Designing a nanobody against a bacterial host attachment protein

Target, the host attachment protein: MSRNVGLWIDHKKANIVFVMDKKVEQKLIKSNVEKQLGRFDGIRSTSPYESHLVPADDRQERDFQGHLDIYYDEVISCIHDAESILIFGPGEAKDQLRKRLEKDKLGGLVVNIETVDKMTDRQIAAKVQQYFKKI

Starting nanobody (VHH), numbered sequentially along the chain: EVKLVESGGGLVQPGGSLRLSCAASGSISTLLLMGWYRQTPGKQRDLVADILPDGDTDYGDSVKGRFTISRDNTKNTVYLQMNSLKPEDTAVYYCYGTTFTGKSYWGQGTQVTVSS

Here is the predicted structure of the unmutated complex.
């Protein structure tokens, strides 16, 4: 069965809408990125004599990117079999997801990528339904 | 830019009916959702009803079964038929629209007062 997919995505969550022959399903994937980084607080030594250690900012950046990679892999696992993918969102996450899809040779599935504001679950579902229904 | 203009508010007795209208103009092809919110002084705006271009609707719990939203796509107008009105329905009713990019537009509001 072919299905079309659209999703609203930022660094905190992905709201995925599946459209199949008059059926619509919706799935939410939450990122743990900010919670996990917050658990470690980010407090670091301010001693000038320890400058050879990896700075906390560099460690946080690597941890942040690693958690984003896991998050994007979870999203891709839900959408990789789609016939067409519409991606939209307010920030960088939509472009980062597109790049990951291109790396996996799935870039041709992306029919459009759009910058949008914050949207409710109903608005997201309606947008995806109307996008794939218009023809 | 989208412009929303409401009409049809007024004073009505409990158990009565009113019909609100909201005409949209401007960049109307960008509209996704249209509908109505209401607000009493000191409170947040509450969803009353909304409608998609294909006729799919949603209603606030307190008005379900009493209010009916409809949409005339040829006139770019939405209607709210309000039946069995109660004093707690007294509020300013705002026409509301969102675009495919999530941008929101609001009308100026129309007063509905339900009192004997």
């Amino acid at each position: 069965m072919s299905r079309n997919v659209g999703l609203w995505i930022d660094h905190k969550k992905a709201n995925i809408v599946f459209v199949m022959d008059k059926k619509v399903e919706q799935k939410l994937i939450k990122s743990n990125v900010e919670k996990q980084l917050g658990r470690f607080d980010g407090i670091r030594s301010t001693s000038p004599y320890e400058s050879h250690l990896v700075p906390a900012d560099d460690r946080q950046e690597r941890d942040f990117q690693g958690h984003l990679d896991i998050y994007y892999d979870e999203v891709i696992s839900c959408i990789h079999d789609a016939e067409s993918i519409l991606i939209f969102g307010p920030g960088e996450a939509k472009d980062q997801l597109r790049k990951r899809l291109e790396k996996d040779k799935l870039g041709g599935l992306v029919v459009n990528i759009e910058t949008v504001d914050k949207m409710t679950d109903r608005q997201i579902a309606a947008k995806v339904q109307q996008y794939f229904k218009k023809i | 830019e989208v412009k929303l203009v409401e009409s049809g508010g007024g004073l009505v007795q409990p158990g009565g009916s009113l019909r609100l209208s909201c005409a949209a103009s401007g960049s109307i092809s960008t509209l996704l959702l249209m509908g109505w919110y209401r607000q009493t002084p000191g409170k947040q705006r509450d969803l009353v009803a909304d409608i998609l271009p294909d006729g799919d609707t949603d209603y606030g719990d307190s008005v379900k079964g009493r209010f009916t939203i409809s949409r005339d796509n040829t006139k770019n107008t939405v209607y709210l038929q309000m039946n069995s009105l109660k004093p707690e329905d007294t509020a300013v009713y705002y026409c509301y629209g969102t675009t495919f990019t999530g941008k929101s537009y609001w009308g100026q509001g129309t007063q509905v007062t339900v009192s004997s």

All structures and effects on binding described here come from computation, and none has been measured.

Step 1. The binder mutation Asp54→Tyr, in CDR2, is favored by the calculation and gives a new incumbent, the design that the next mutation builds on. Aspartate forms a salt bridge with target Lys133. Tyrosine instead packs against target Gln129, Gln130 and Ile135 and hydrogen-bonds to Gln130, while binder Leu32 shifts from target Gln130 to Gln123. The broader packing seems to outweigh the lost charge pair.

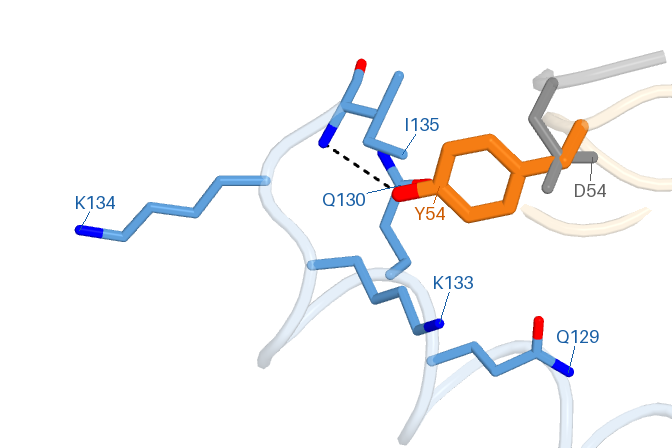
Asp54→Tyr, with the old side chain gray, the new one orange, and target Gln129, Gln130, Lys133 and Ile135 blue. The close-ups each come from a single predicted structure, whose polar contacts are dashed; the text follows the consensus of the predictions, so the two can differ.

Step 2. In CDR3, Lys103→His is disfavored. The lysine only grazes target Asp117, and the histidine variant has no reliably predicted binding pose. Losing a positive charge near that aspartate may matter, but so light a contact explains little.

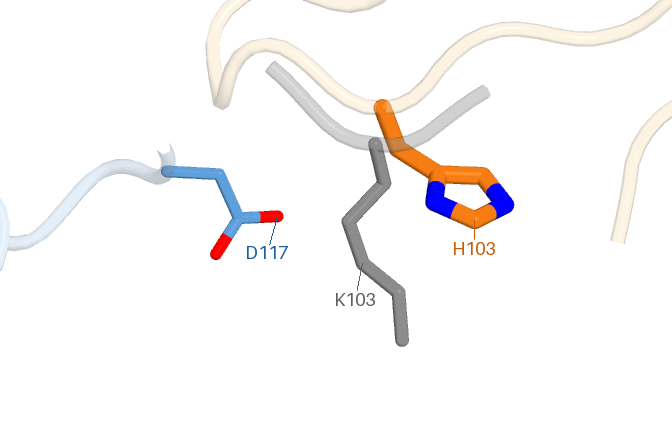
Lys103→His beside target Asp117.

Step 3. Tyr54→Arg, in CDR2, is strongly disfavored. Tyrosine lies against target Gln129, Gln130 and Ile135, whereas the arginine variant cannot be placed with confidence. A positive charge close to target Lys133 is a plausible cause.

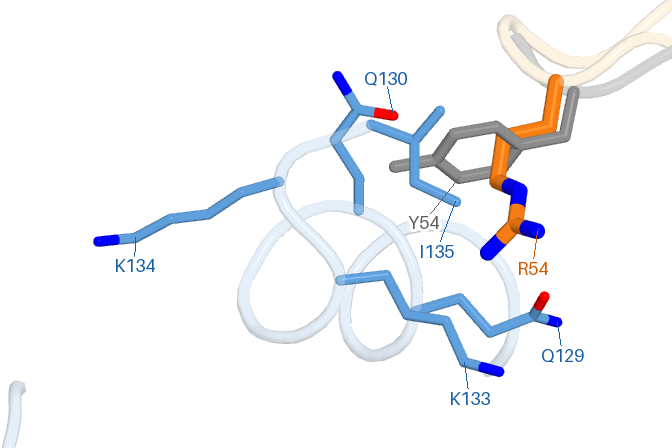
Tyr54→Arg laid onto the earlier design's pose, near target Gln129, Gln130, Lys133 and Ile135.

Step 4. The calculation strongly disfavors Gly102→Ser in CDR3. Glycine brushes target Asp117, Lys118 and Met119, and with serine the binding mode becomes uncertain. There may be no room for a side chain, or the loop may need backbone angles that only glycine adopts easily.

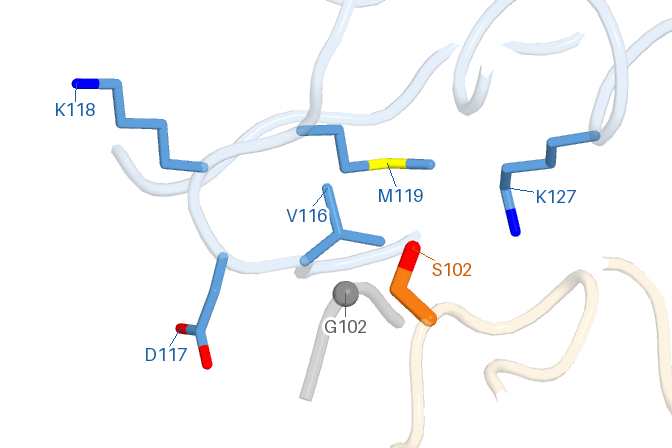
Gly102→Ser with target Asp117, Lys118 and Met119.

Step 5. Asp56→Pro in CDR2 is heavily disfavored. In this incumbent the aspartate makes only marginal contact with target Arg122, yet proline leaves no dependable pose. Because proline restricts the backbone and lacks an amide hydrogen, it may distort the loop.

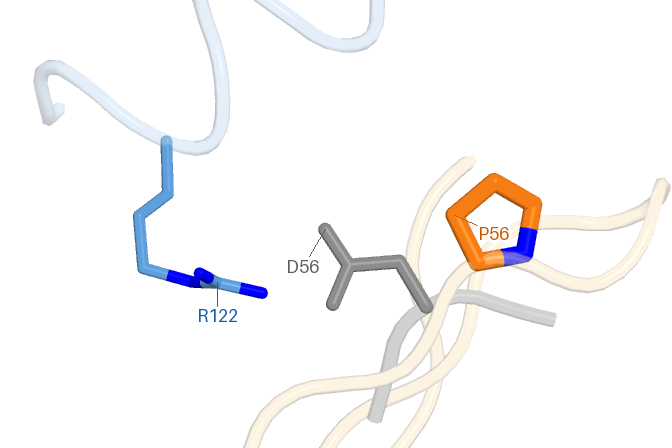
Asp56→Pro next to target Arg122.

Step 6. Pro53→Ile, also in CDR2, is favored and joins Tyr54 in the incumbent. Both side chains merely skim target Gln130, so direct contact does not explain the gain. Binder Tyr54, however, picks up a hydrogen bond to the backbone of target Gln129, suggesting that the loop settles differently.

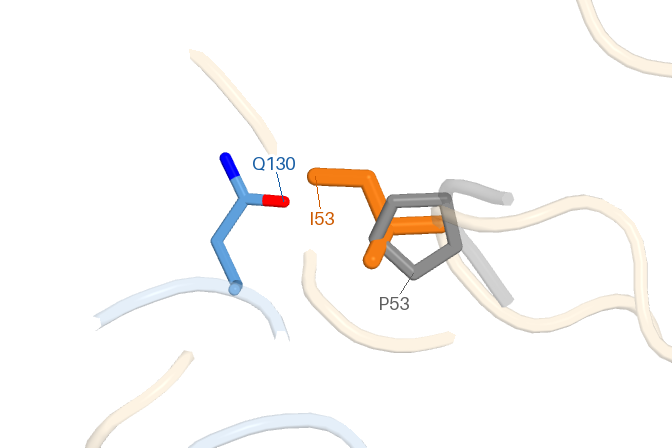
Pro53→Ile beside target Gln130.

Step 7. In CDR1, Leu32→Tyr is strongly disfavored by the calculation. Leucine nestles against Gln123, Ala126 and Lys127 on the target helix, while the tyrosine variant yields no trustworthy complex. The ring is probably too bulky for that space.

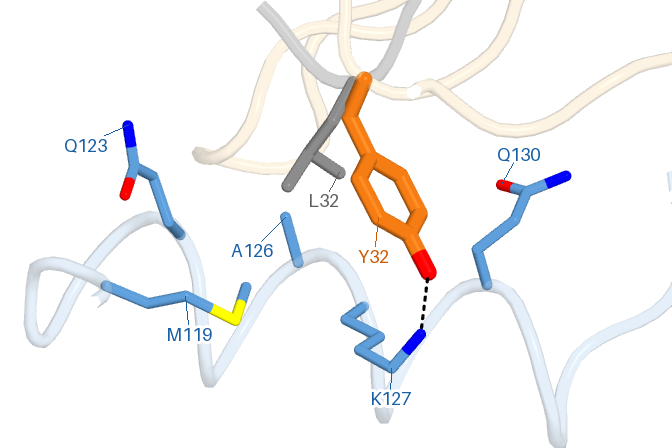
Leu32→Tyr among target Gln123, Ala126 and Lys127.

Step 8. At the same position, Leu32→Met is disfavored. Methionine keeps target Gln123 and Ala126 but exchanges Lys127 for Met119, and binder Thr101 loses its packing against target Val116. A flexible hydrophobic chain can apparently be accommodated, though branched leucine seems to fit better.

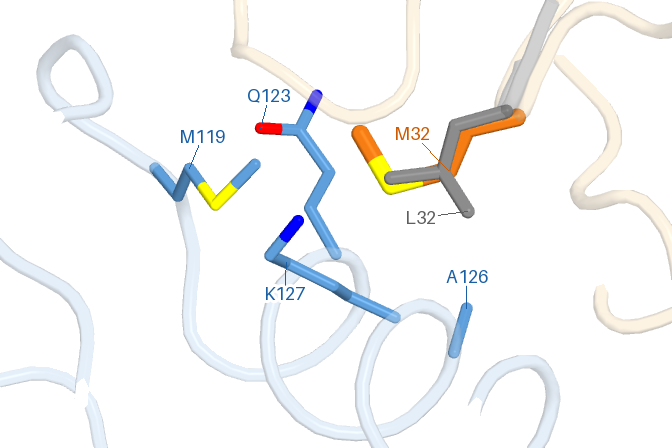
Leu32→Met with target Met119, Gln123, Ala126 and Lys127.

Step 9. The calculation is essentially indifferent to Asp56→Gly in CDR2, so the incumbent keeps aspartate. That residue now forms a salt bridge with target Arg122, which glycine replaces with a backbone hydrogen bond. The charge pair therefore looks dispensable.

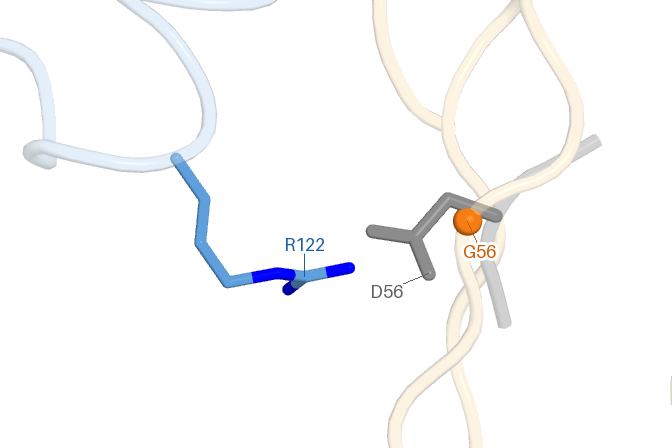
Asp56→Gly near target Arg122.

Step 10. Ile53→Gln in CDR2 is strongly disfavored. Isoleucine has just a glancing contact with target Gln130, but with glutamine the binder's placement is unreliable. The contacts do not account for this; a branched, nonpolar side chain may help shape the loop.

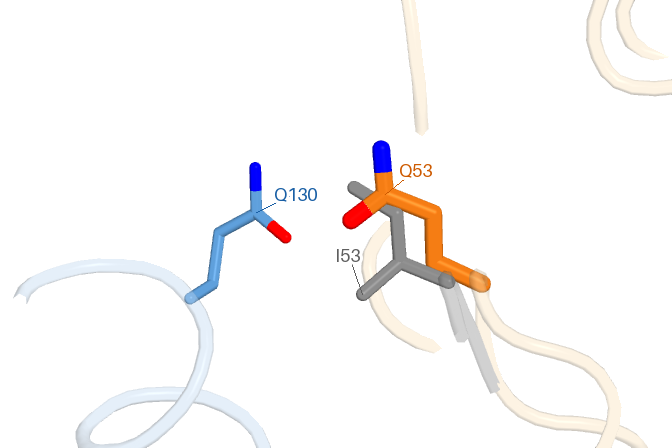
Ile53→Gln next to target Gln130.

Step 11. Its neighbor's mutation, Leu52→Arg, is also heavily disfavored. Leucine rests on target Arg122 and Ala126, and no convincing pose emerges with arginine. The mutation likely spoils a nonpolar contact while bringing two positive charges together.

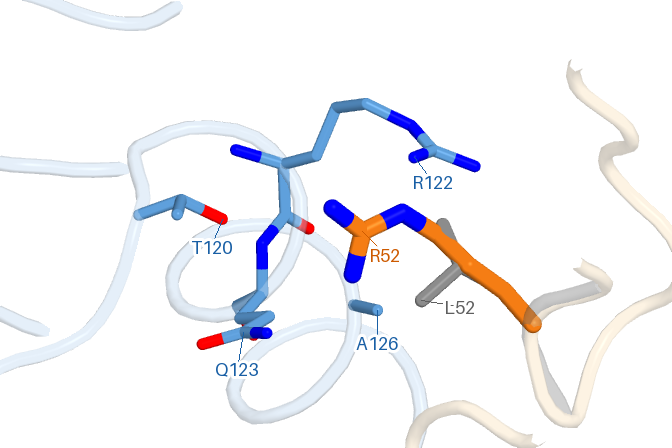
Leu52→Arg laid onto the earlier design's pose, with target Arg122, Gln123 and Ala126.

Step 12. Asp56→Asn in CDR2 comes out about neutral and is not carried forward. The salt bridge to target Arg122 becomes a hydrogen bond. As with glycine, an uncharged polar interaction appears sufficient.

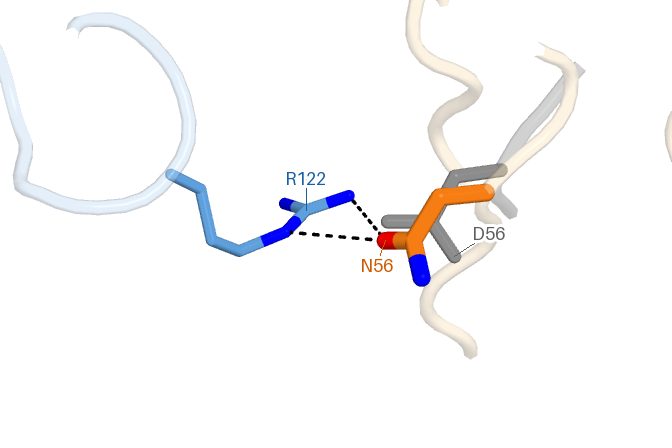
Asp56→Asn beside target Arg122.

Step 13. The calculation strongly disfavors Leu32→Glu in CDR1. Leucine's packing against target Gln123, Ala126 and Lys127 gives way to an uncertain pose. Despite the nearby lysine, burying a carboxylate here probably costs more than any charge pairing could repay.

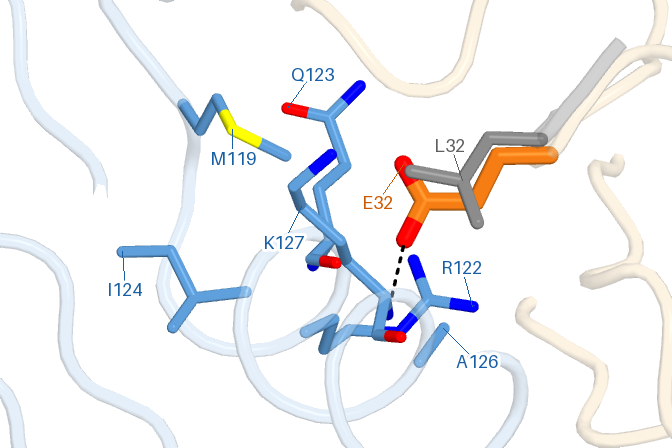
Leu32→Glu among target Gln123, Ala126 and Lys127.

Step 14. Back in CDR2, Asp56→Tyr is strongly disfavored. Aspartate pairs with target Arg122, whereas the tyrosine variant has no well-defined position on the target. Since glycine and asparagine are tolerated, bulk is a likelier cause than lost charge.

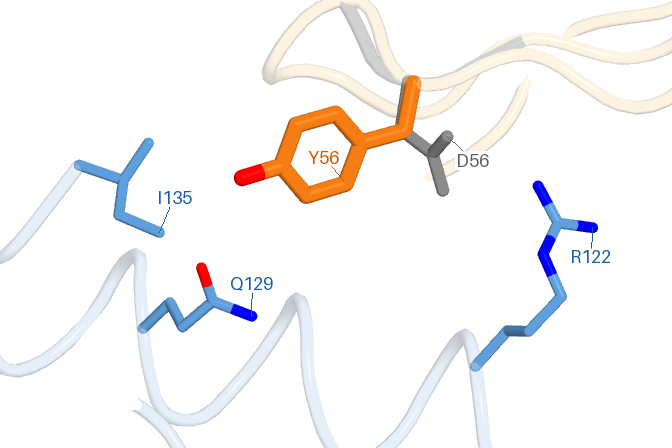
Asp56→Tyr with target Arg122, Gln129 and Ile135.

Step 15. Tyr54→Leu in CDR2 is strongly favored by the calculation, and the incumbent now carries Ile53 and Leu54. Tyrosine hydrogen-bonds to the backbone of target Gln129 and Gln130 and to the Gln130 side chain. Leucine gives up these bonds but still packs against both residues. The contacts alone do not explain the gain; perhaps a smaller nonpolar group fits the helix better, with no hydroxyl to strip of water.

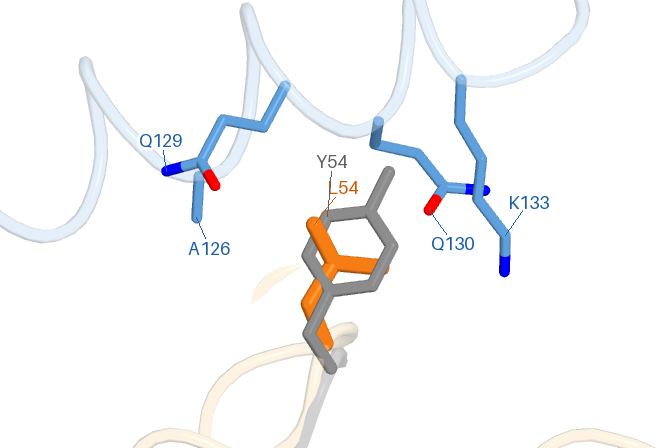
Tyr54→Leu near target Ala126, Gln129, Gln130 and Lys133.

Step 16. Next door, Ile53→Gly is heavily disfavored. Isoleucine now packs against target Gln130, and glycine offers a backbone hydrogen bond in its place. Binder Leu52 also loses its packing with target Gln123, as does binder Thr101 with target Val116, suggesting that a more flexible CDR2 loosens the wider interface.

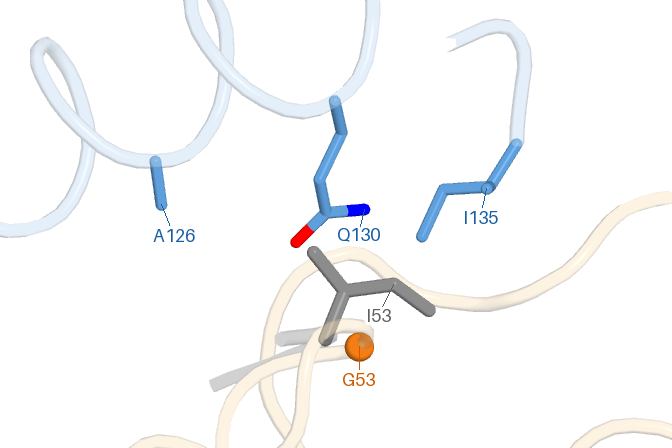
Ile53→Gly with target Ala126, Gln130 and Ile135.

Step 17. Phe100→Glu in CDR3 is disfavored. The backbone hydrogen bond to target Lys127 survives, but the ring's packing against target Lys127 and Gln130 disappears. Covering the lysine's hydrocarbon stem seems more useful here than offering it an opposite charge.

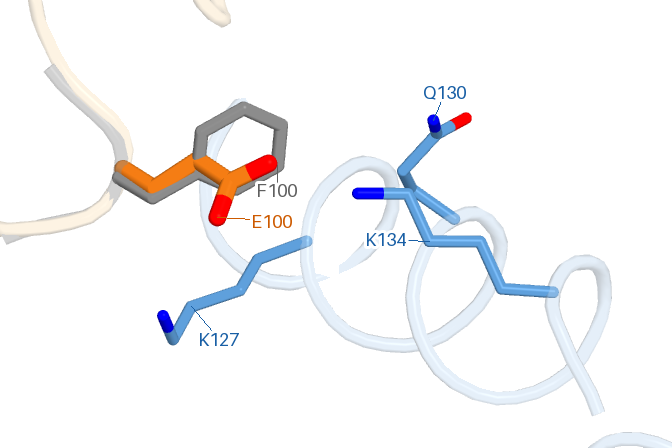
Phe100→Glu beside target Lys127, Gln130 and Lys134.

The best design overall is the incumbent from step 15. It differs from the start by Pro53→Ile and Asp54→Leu, is strongly favored over it by the calculation, and has a confidently predicted interface.

Final nanobody: EVKLVESGGGLVQPGGSLRLSCAASGSISTLLLMGWYRQTPGKQRDLVADILILGDTDYGDSVKGRFTISRDNTKNTVYLQMNSLKPEDTAVYYCYGTTFTGKSYWGQGTQVTVSS

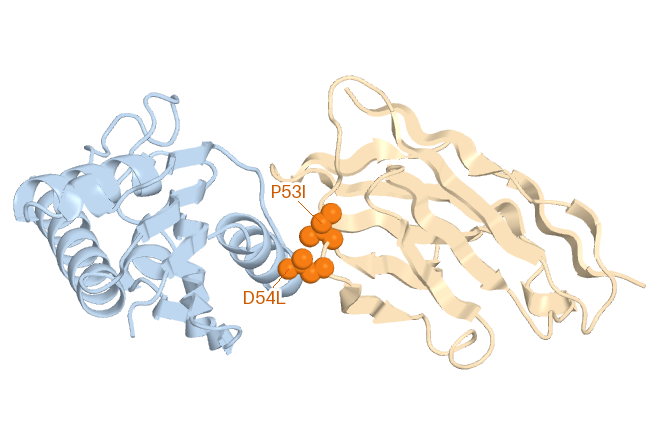
The final complex, with the target pale blue, the binder pale orange, and the side chains from Pro53→Ile and Asp54→Leu as orange spheres.

Against this target, the predictions favor nonpolar side chains of the right size along the helix that runs through Arg122 to Lys133, even though that surface is rich in polar and charged residues. Binder Leu32 and Leu52 gather around target Gln123 and Ala126, binder Ile53 and Leu54 meet target Gln130, and binder Phe100 covers target Lys127 and Gln130. Of the residues tried, leucine does best at 32, 52 and 54, isoleucine at 53 and phenylalanine at 100.

Polar contacts complete the modelled interface. Binder Asp50 and Asp56 form salt bridges with target Arg122, and binder Thr101 pairs backbone to backbone with target Asp117, although positions 50 and 101 are untested. Position 56 does about equally well with aspartate, asparagine or glycine, and binder Gly102 and Lys103 are each preferred to the one alternative tried.

The predictions argue against arginine at binder positions 52 and 54, glutamate at 32 and 100, tyrosine at 32 and 56, proline at 56, and glycine or glutamine at 53. On this helix, they appear to reward a snug fit more than extra hydrogen bonds or charge pairs.